# Redesigning a minibinder for nitrogen regulatory protein P-II

The target was nitrogen regulatory protein P-II from Alphaproteobacteria.

Target sequence: MTETVERRRIEVLVDAPLVKSVVRASEEAGIRGYTLLPTLGGAGAGGRWSDDQVSGAQSKVIFLTVTTEAKCDVLTDRLAPILESHGLVLFISPVDVVRAEKF

Starting binder: SDFYVTLSLNKETDKLGFSVIDGKKKSGIIDVSGLSDFAKEIVEDMVETYPDLTPDKVKKLSPAQKKDYRDYFKFYIKFLKKEGLPVEYINQ

In silico complex, binder last:
Amino acid sequence: MTETVERRRIEVLVDAPLVKSVVRASEEAGIRGYTLLPTLGGAGAGGRWSDDQVSGAQSKVIFLTVTTEAKCDVLTDRLAPILESHGLVLFISPVDVVRAEKF
Amino acid sequence: SDFYVTLSLNKETDKLGFSVIDGKKKSGIIDVSGLSDFAKEIVEDMVETYPDLTPDKVKKLSPAQKKDYRDYFKFYIKFLKKEGLPVEYINQ
Repeated sequence: MTETVERRRIEVLVDAPLVKSVVRASEEAGIRGYTLLPTLGGAGAGGRWSDDQVSGAQSKVIFLTVTTEAKCDVLTDRLAPILESHGLVLFISPVDVVRAEKF
Repeated sequence: SDFYVTLSLNKETDKLGFSVIDGKKKSGIIDVSGLSDFAKEIVEDMVETYPDLTPDKVKKLSPAQKKDYRDYFKFYIKFLKKEGLPVEYINQ
């Protein structure tokens, strides 16, 4: 039987030029690992975007990490003031992970 | 003509110095002391990005890469404008 431990999965949809700031906030929260997922495009209340442009400045990236509840709370608190004003979308979900020492 | 940017941030005085060449040279100093901690971090990332856009590095960029660097700079200037900084004159 595979043992699992509960953690928090965090996804932040963010404009490409702001990705470094999300990464820095995560590092300051003590989060050691993350994945950057490019997006093909999408649509929301603020309009459409696509990754087929010559410039990547208009594209969006998903910052993905799995971490502890405590570190998730720190990151969320750091990002909360800018979510609405700068169009970040933040998803938090509980997940069960195998090999919890990596999260 | 080519796009050249040199940025520096004095964190003790919260002054952002800039020199931008995009056909014409524009330079000055912007006070960033009123920015939130997050916005100041974005300024730091902007500065780190554009020390690398030197004349030597610009010569190595493709036209598409040069456009990308210019569009990223425009994004950062628009971001700072939303934060209430007087940056319209930098944006050409």

Every structure and binding effect described here was computed, and none was measured.

## Round 1: E41P

The predicted verdict on E41P was neutral. In the binder's first helix, Glu41 had rested against the target's Arg24, close to the like-charged Glu28. Proline removed that repulsion but only grazed Arg24, and it generally sits poorly in helices, so benefit and cost may have cancelled. The starting design remained the parent.

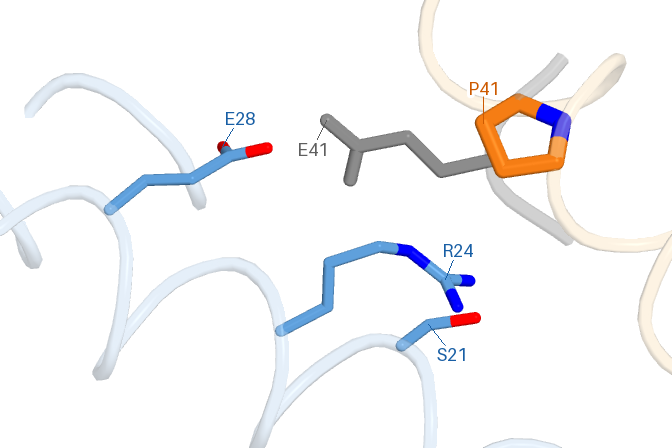
E41P beside the target's Ser21, Arg24 and Glu28, with the old side chain gray, the new one orange and target residues blue. Each close-up shows one of several predicted models, with close polar atoms joined by dashes; the text follows the consensus of the predictions, so the two can differ.

## Round 2: D45Q

Per the model, D45Q moved binding neither up nor down. Asp45, a turn further along the helix, had leaned on the target's Lys20 and formed a salt bridge with Arg24. Glutamine kept the Lys20 contact and traded the bridge for hydrogen bonds to the target's Ser21. The binder's Glu44 paired with Arg24 instead, perhaps compensating. The swap was not kept.

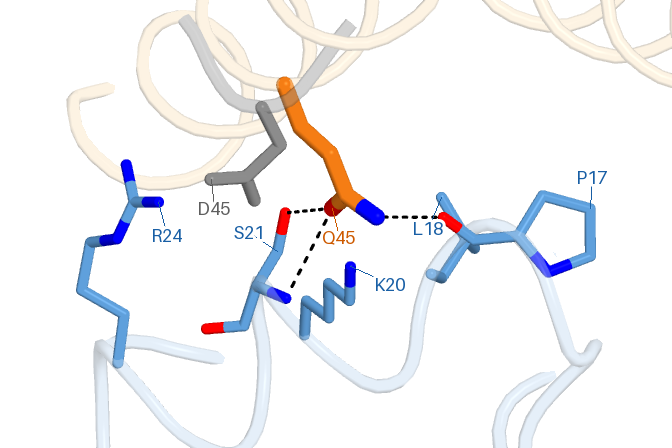
D45Q with the target's Pro17, Leu18, Lys20, Ser21 and Arg24.

## Round 3: D71K

The predicted outcome for D71K, compared with the parent, was a loss. Asp71, in the binder's third helix, had nestled against Ser55 in a target loop and hydrogen-bonded to it. Lysine could not be placed reliably, so its contacts were unknown. A short hydrogen-bond acceptor plausibly suited that serine better than a long, positive side chain. Asp71 stayed.

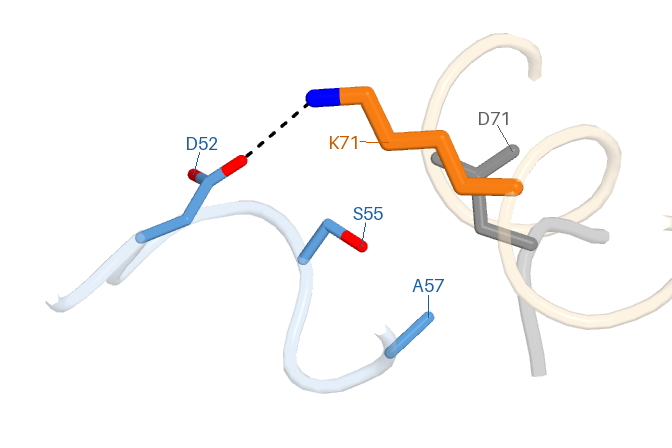
D71K near the target's Asp52, Ser55 and Ala57.

## Round 4: E41R

Applied to the parent, E41R was binding-neutral in the prediction. Arginine turned the repulsion with the target's Glu28 into a salt bridge, but still lay against Arg24, now a like charge. With opposite charges flanking the position, reversing its own seemed only to move the conflict. The parent was unchanged.

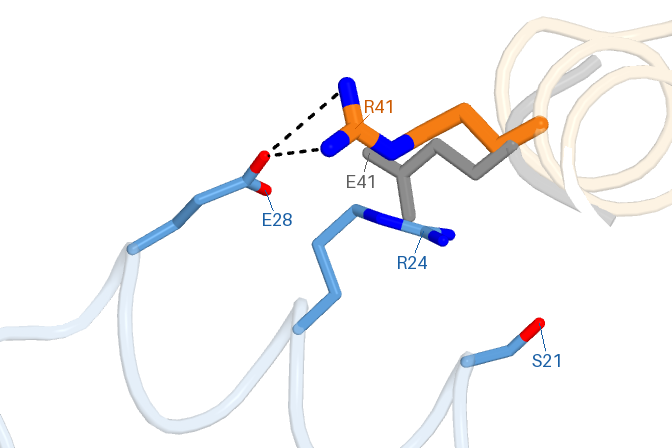
E41R with the target's Ser21, Arg24 and Glu28.

## Round 5: D68K

With D68K, the design ranked above the parent in predicted binding. Asp68, in the third helix, had hydrogen-bonded to the backbone of the target's Gly56, whereas lysine merely brushed Ser55. That local change did not explain the gain.

Further away, the binder's Phe38 picked up the target's Val22 and Ala25, and its Ser36 reached Pro81, while Tyr72 lost touch with the target's Gly56 and Phe79 with Leu18. The binder may have settled into a better overall position. This design became the parent.

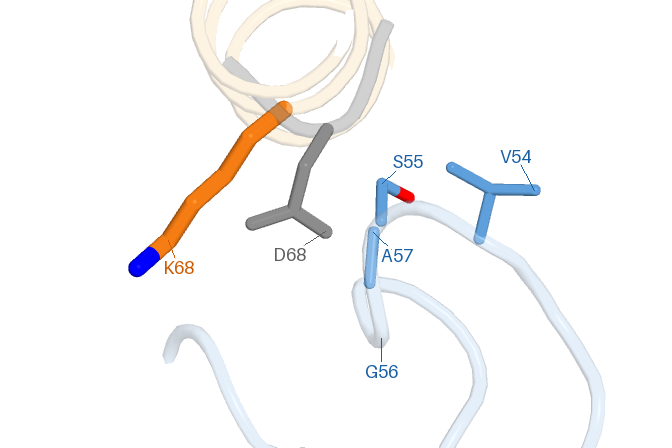
D68K beside the target's Val54, Ser55, Gly56 and Ala57.

## Round 6: I42V

The model expected that taking on I42V would enhance the binder's engagement with the target. Both isoleucine and valine touched the target's Leu18 from the first helix. With the smaller residue, the binder's Phe79 regained Leu18, Asp37 met the target's Arg78, and Asp45 hydrogen-bonded to the backbone of Ser21. Trimming one carbon may have let the surfaces fit more closely while preserving the hydrophobic contact. I42V joined D68K in the parent.

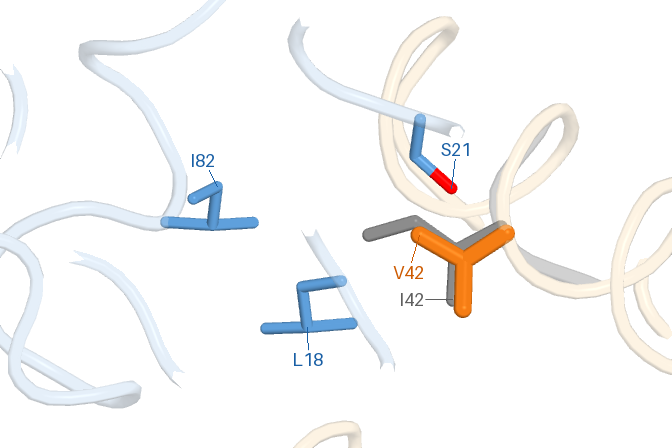
I42V with the target's Leu18, Ser21 and Ile82.

## Round 7: D45R

For D45R, the computed verdict was a large loss. Asp45 had been touching the target's Lys20, hydrogen-bonding to Ser21 and pairing with Arg24. Arginine kept only the Lys20 contact, setting one positive charge against another. Salt bridges from the binder's Glu41, Glu44 and Glu48 also vanished. Since uncharged glutamine had been tolerated, the likely problem was a bulky cation on an already positive patch. The swap was dropped.

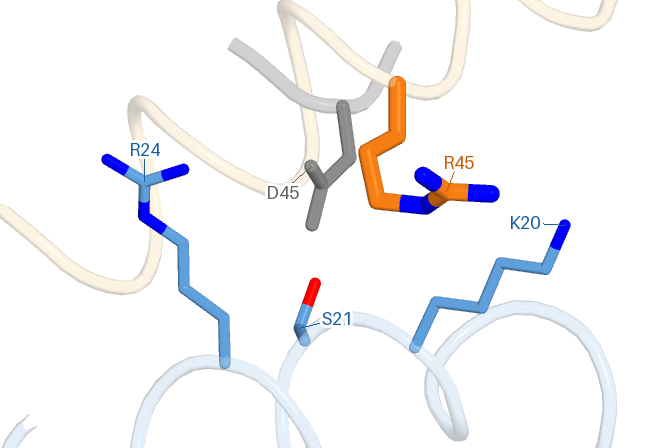
D45R with the target's Lys20, Ser21 and Arg24.

## Round 8: F79I

Modelled binding moved sharply downward after F79I. Phe79, in the third helix, had lain against the target's Leu18 and His86, and isoleucine still reached both. The first helix's contacts changed, however: Phe38 left the target's Val22 and met Leu18 and His86, while Ser36 and Asp37 lost Pro81 and Arg78. A branched side chain apparently could not stand in for the flat ring, even with the same partners. Phe79 stayed.

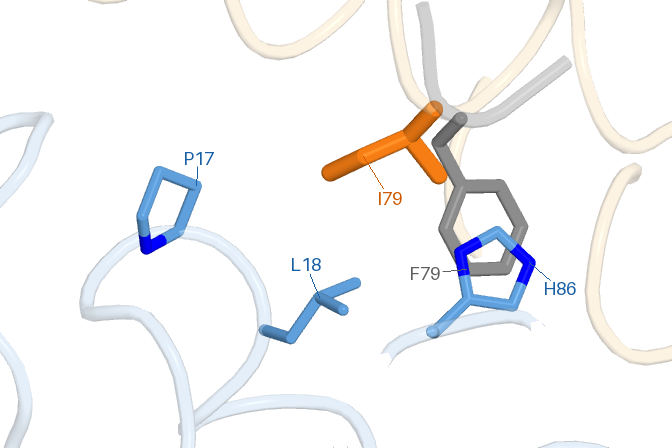
F79I with the target's Pro17, Leu18 and His86.

## Round 9: F79Y

Against the same parent, the predicted result of F79Y was a heavy loss. Tyrosine kept an aromatic ring on the target's His86 but gave up Leu18, and the binder's Ser36 and Asp37 again lost their partners. The added hydroxyl may have been too polar or too large for this spot. The swap was discarded.

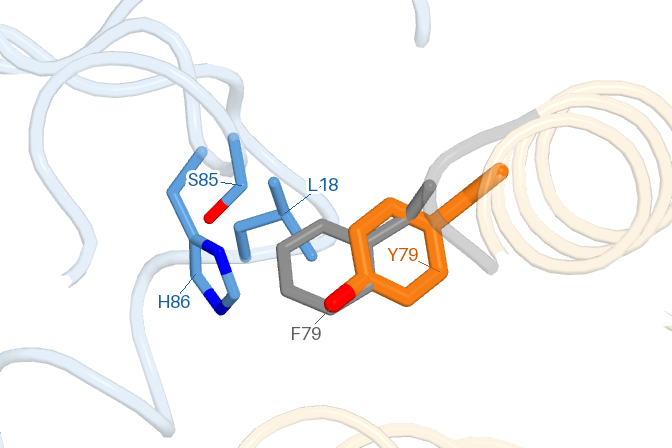
F79Y with the target's Leu18, Ser85 and His86.

## Round 10: E41L

E41L favored binding when modelled on the parent. Glu41 had by now acquired a salt bridge with the target's Arg78, while still touching Arg24 and sitting near Glu28. Leucine gave up the bridge and spread across Ser21, Arg24 and Ala25 on the target's helix.

Proline and arginine had also removed the Glu28 repulsion without a gain, though on an earlier parent. That pointed to leucine's broader nonpolar packing as the probable benefit. E41L was carried forward.

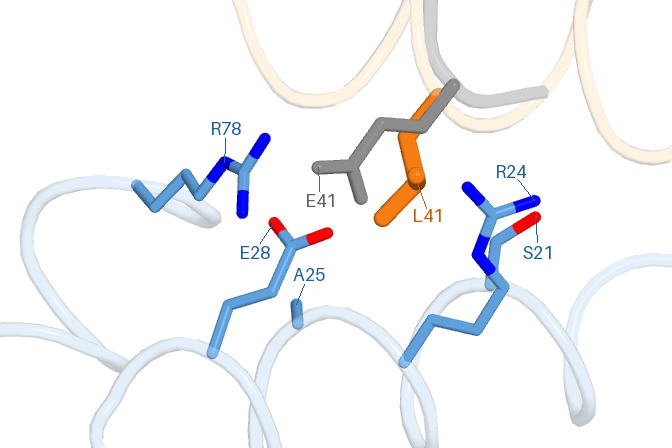
E41L among the target's Ser21, Arg24, Ala25, Glu28 and Arg78.

## Round 11: E44H

With E44H, the design ranked alongside the parent as a predicted binder. Glu44, in the first helix, had formed a salt bridge with the target's Arg24, which histidine hardly reached. The bridge seemed dispensable, perhaps because the binder's Asp45 also paired with that arginine. Glu44 was retained.

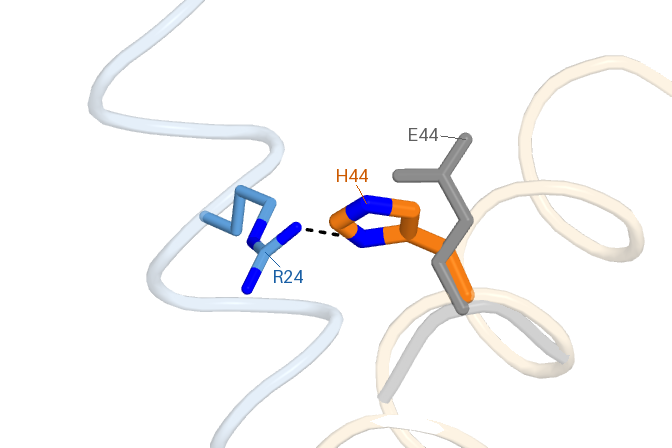
E44H beside the target's Arg24.

## Round 12: D45Q

On the updated parent, D45Q was expected to preserve engagement with the target. Glutamine held only the target's Lys20 this time, losing aspartate's packing and polar bonds with Ser21 and Arg24. Those bonds may have added little overall, since polar groups must shed water to form them. Asp45 stayed.

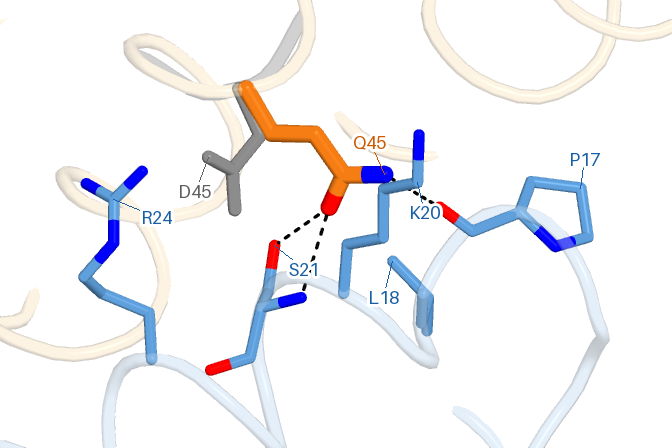
D45Q with the target's Pro17, Leu18, Lys20, Ser21 and Arg24.

## Round 13: K68R

The model's verdict on K68R was neutral. Lys68 now rested on the target's Ser55, and arginine did the same. Both are long and positive, and arginine's larger head group found no additional partner. The parent kept lysine.

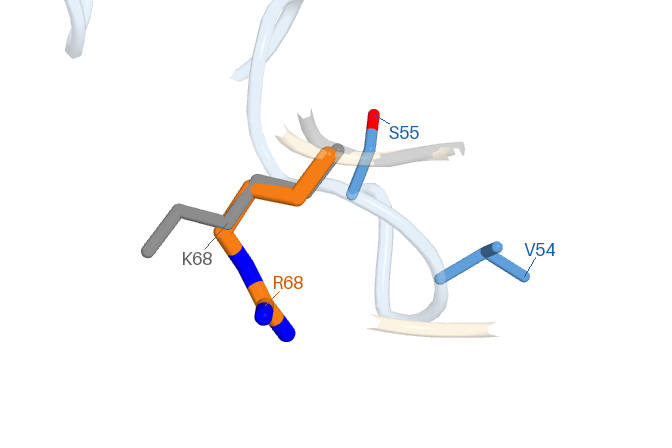
K68R beside the target's Val54 and Ser55.

## Round 14: D37R

Predicted binding neither rose nor fell with D37R. Asp37, early in the first helix, had lain against the target's Arg78. Arginine kept that contact and added a salt bridge to the target's Glu28, but brought its charge close to Arg78. As with E41R, attraction and repulsion may have balanced. The swap was not adopted.

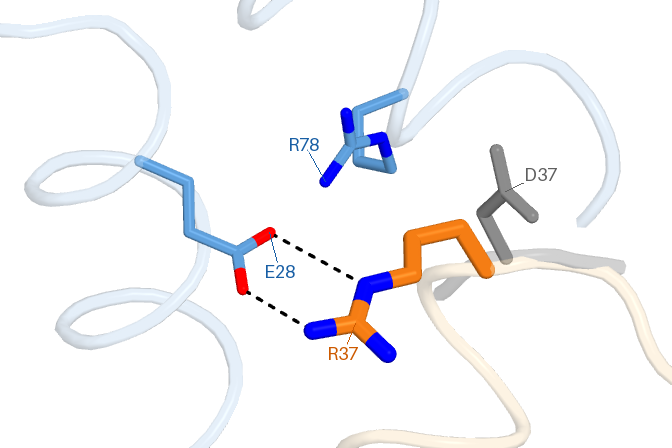
D37R with the target's Glu28 and Arg78.

## Round 15: F79H

Compared with the parent, the computed outcome for F79H was a large loss. Like tyrosine, histidine stayed on the target's His86 and lost Leu18. The binder's Ser36 came away from the target's Pro81, as it had with both earlier replacements. Together, the three suggested that this position needed phenylalanine's combination of flat shape and nonpolar surface. Phe79 remained.

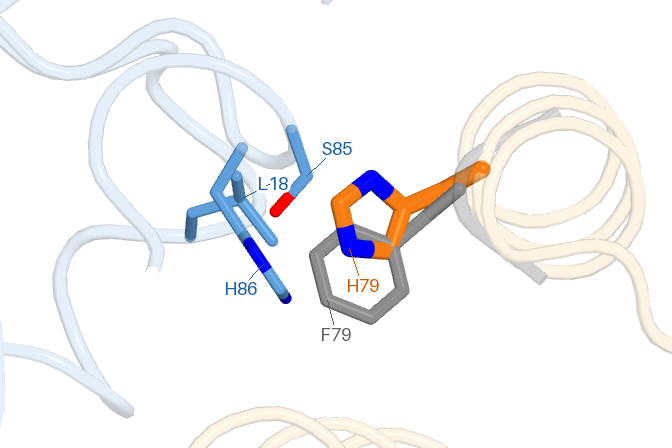
F79H with the target's Leu18, Ser85 and His86.

## Round 16: E44Q

Applied to the parent, E44Q left predicted binding about the same. Glutamine, similar in size but uncharged, reduced the salt bridge with the target's Arg24 to a faint touch, while the binder's Thr49 gained a contact with Lys20. This agreed with E44H that the charge was optional. The parent stood.

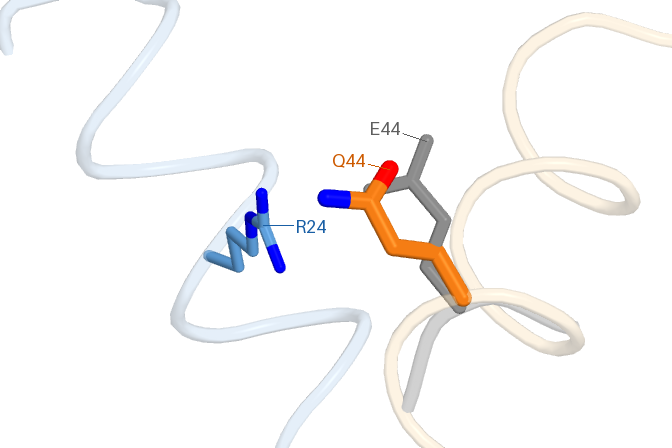
E44Q beside the target's Arg24.

## The final design

The best design came from round 10 and carried D68K, I42V and E41L. Its predicted binding was far better than the starting design's, and its interface was modelled with confidence.

Final binder: SDFYVTLSLNKETDKLGFSVIDGKKKSGIIDVSGLSDFAKLVVEDMVETYPDLTPDKVKKLSPAQKKKYRDYFKFYIKFLKKEGLPVEYINQ

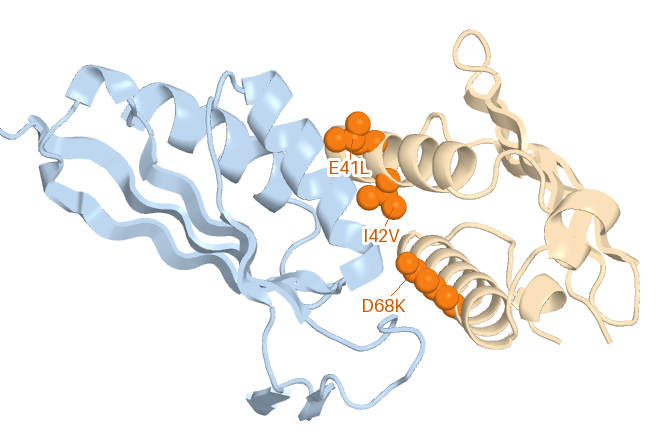
The final complex, with the target pale blue, the binder pale orange and side chains that differ from the start as orange spheres.

## What this target wants from a binder

The predictions favored a well-fitted hydrophobic center around the target's Pro17 and Leu18 and the neighboring helix surface. On the binder, that meant phenylalanine at 79 against Leu18 and His86, a compact valine at 42 against Leu18, and leucine at 41 across Ser21, Arg24 and Ala25. The binder's Phe38, Tyr72, Phe75 and Tyr76 supplied further packing, and its Glu83 hydrogen-bonded to the target's His86, though none of these was varied.

Facing the target's Ser55 loop, the model preferred aspartate over lysine at binder position 71, and lysine or arginine over aspartate at 68. Facing Lys20 and Arg24, it accepted aspartate or glutamine at binder position 45, and glutamate, glutamine or histidine at 44. Individual salt bridges appeared to matter less than fit, and those gained at 37 or 41 beside a like charge brought no predicted benefit.

The swaps to avoid, according to the predictions, were lysine at 71 and, above all, arginine at 45 or isoleucine, tyrosine or histidine in place of Phe79.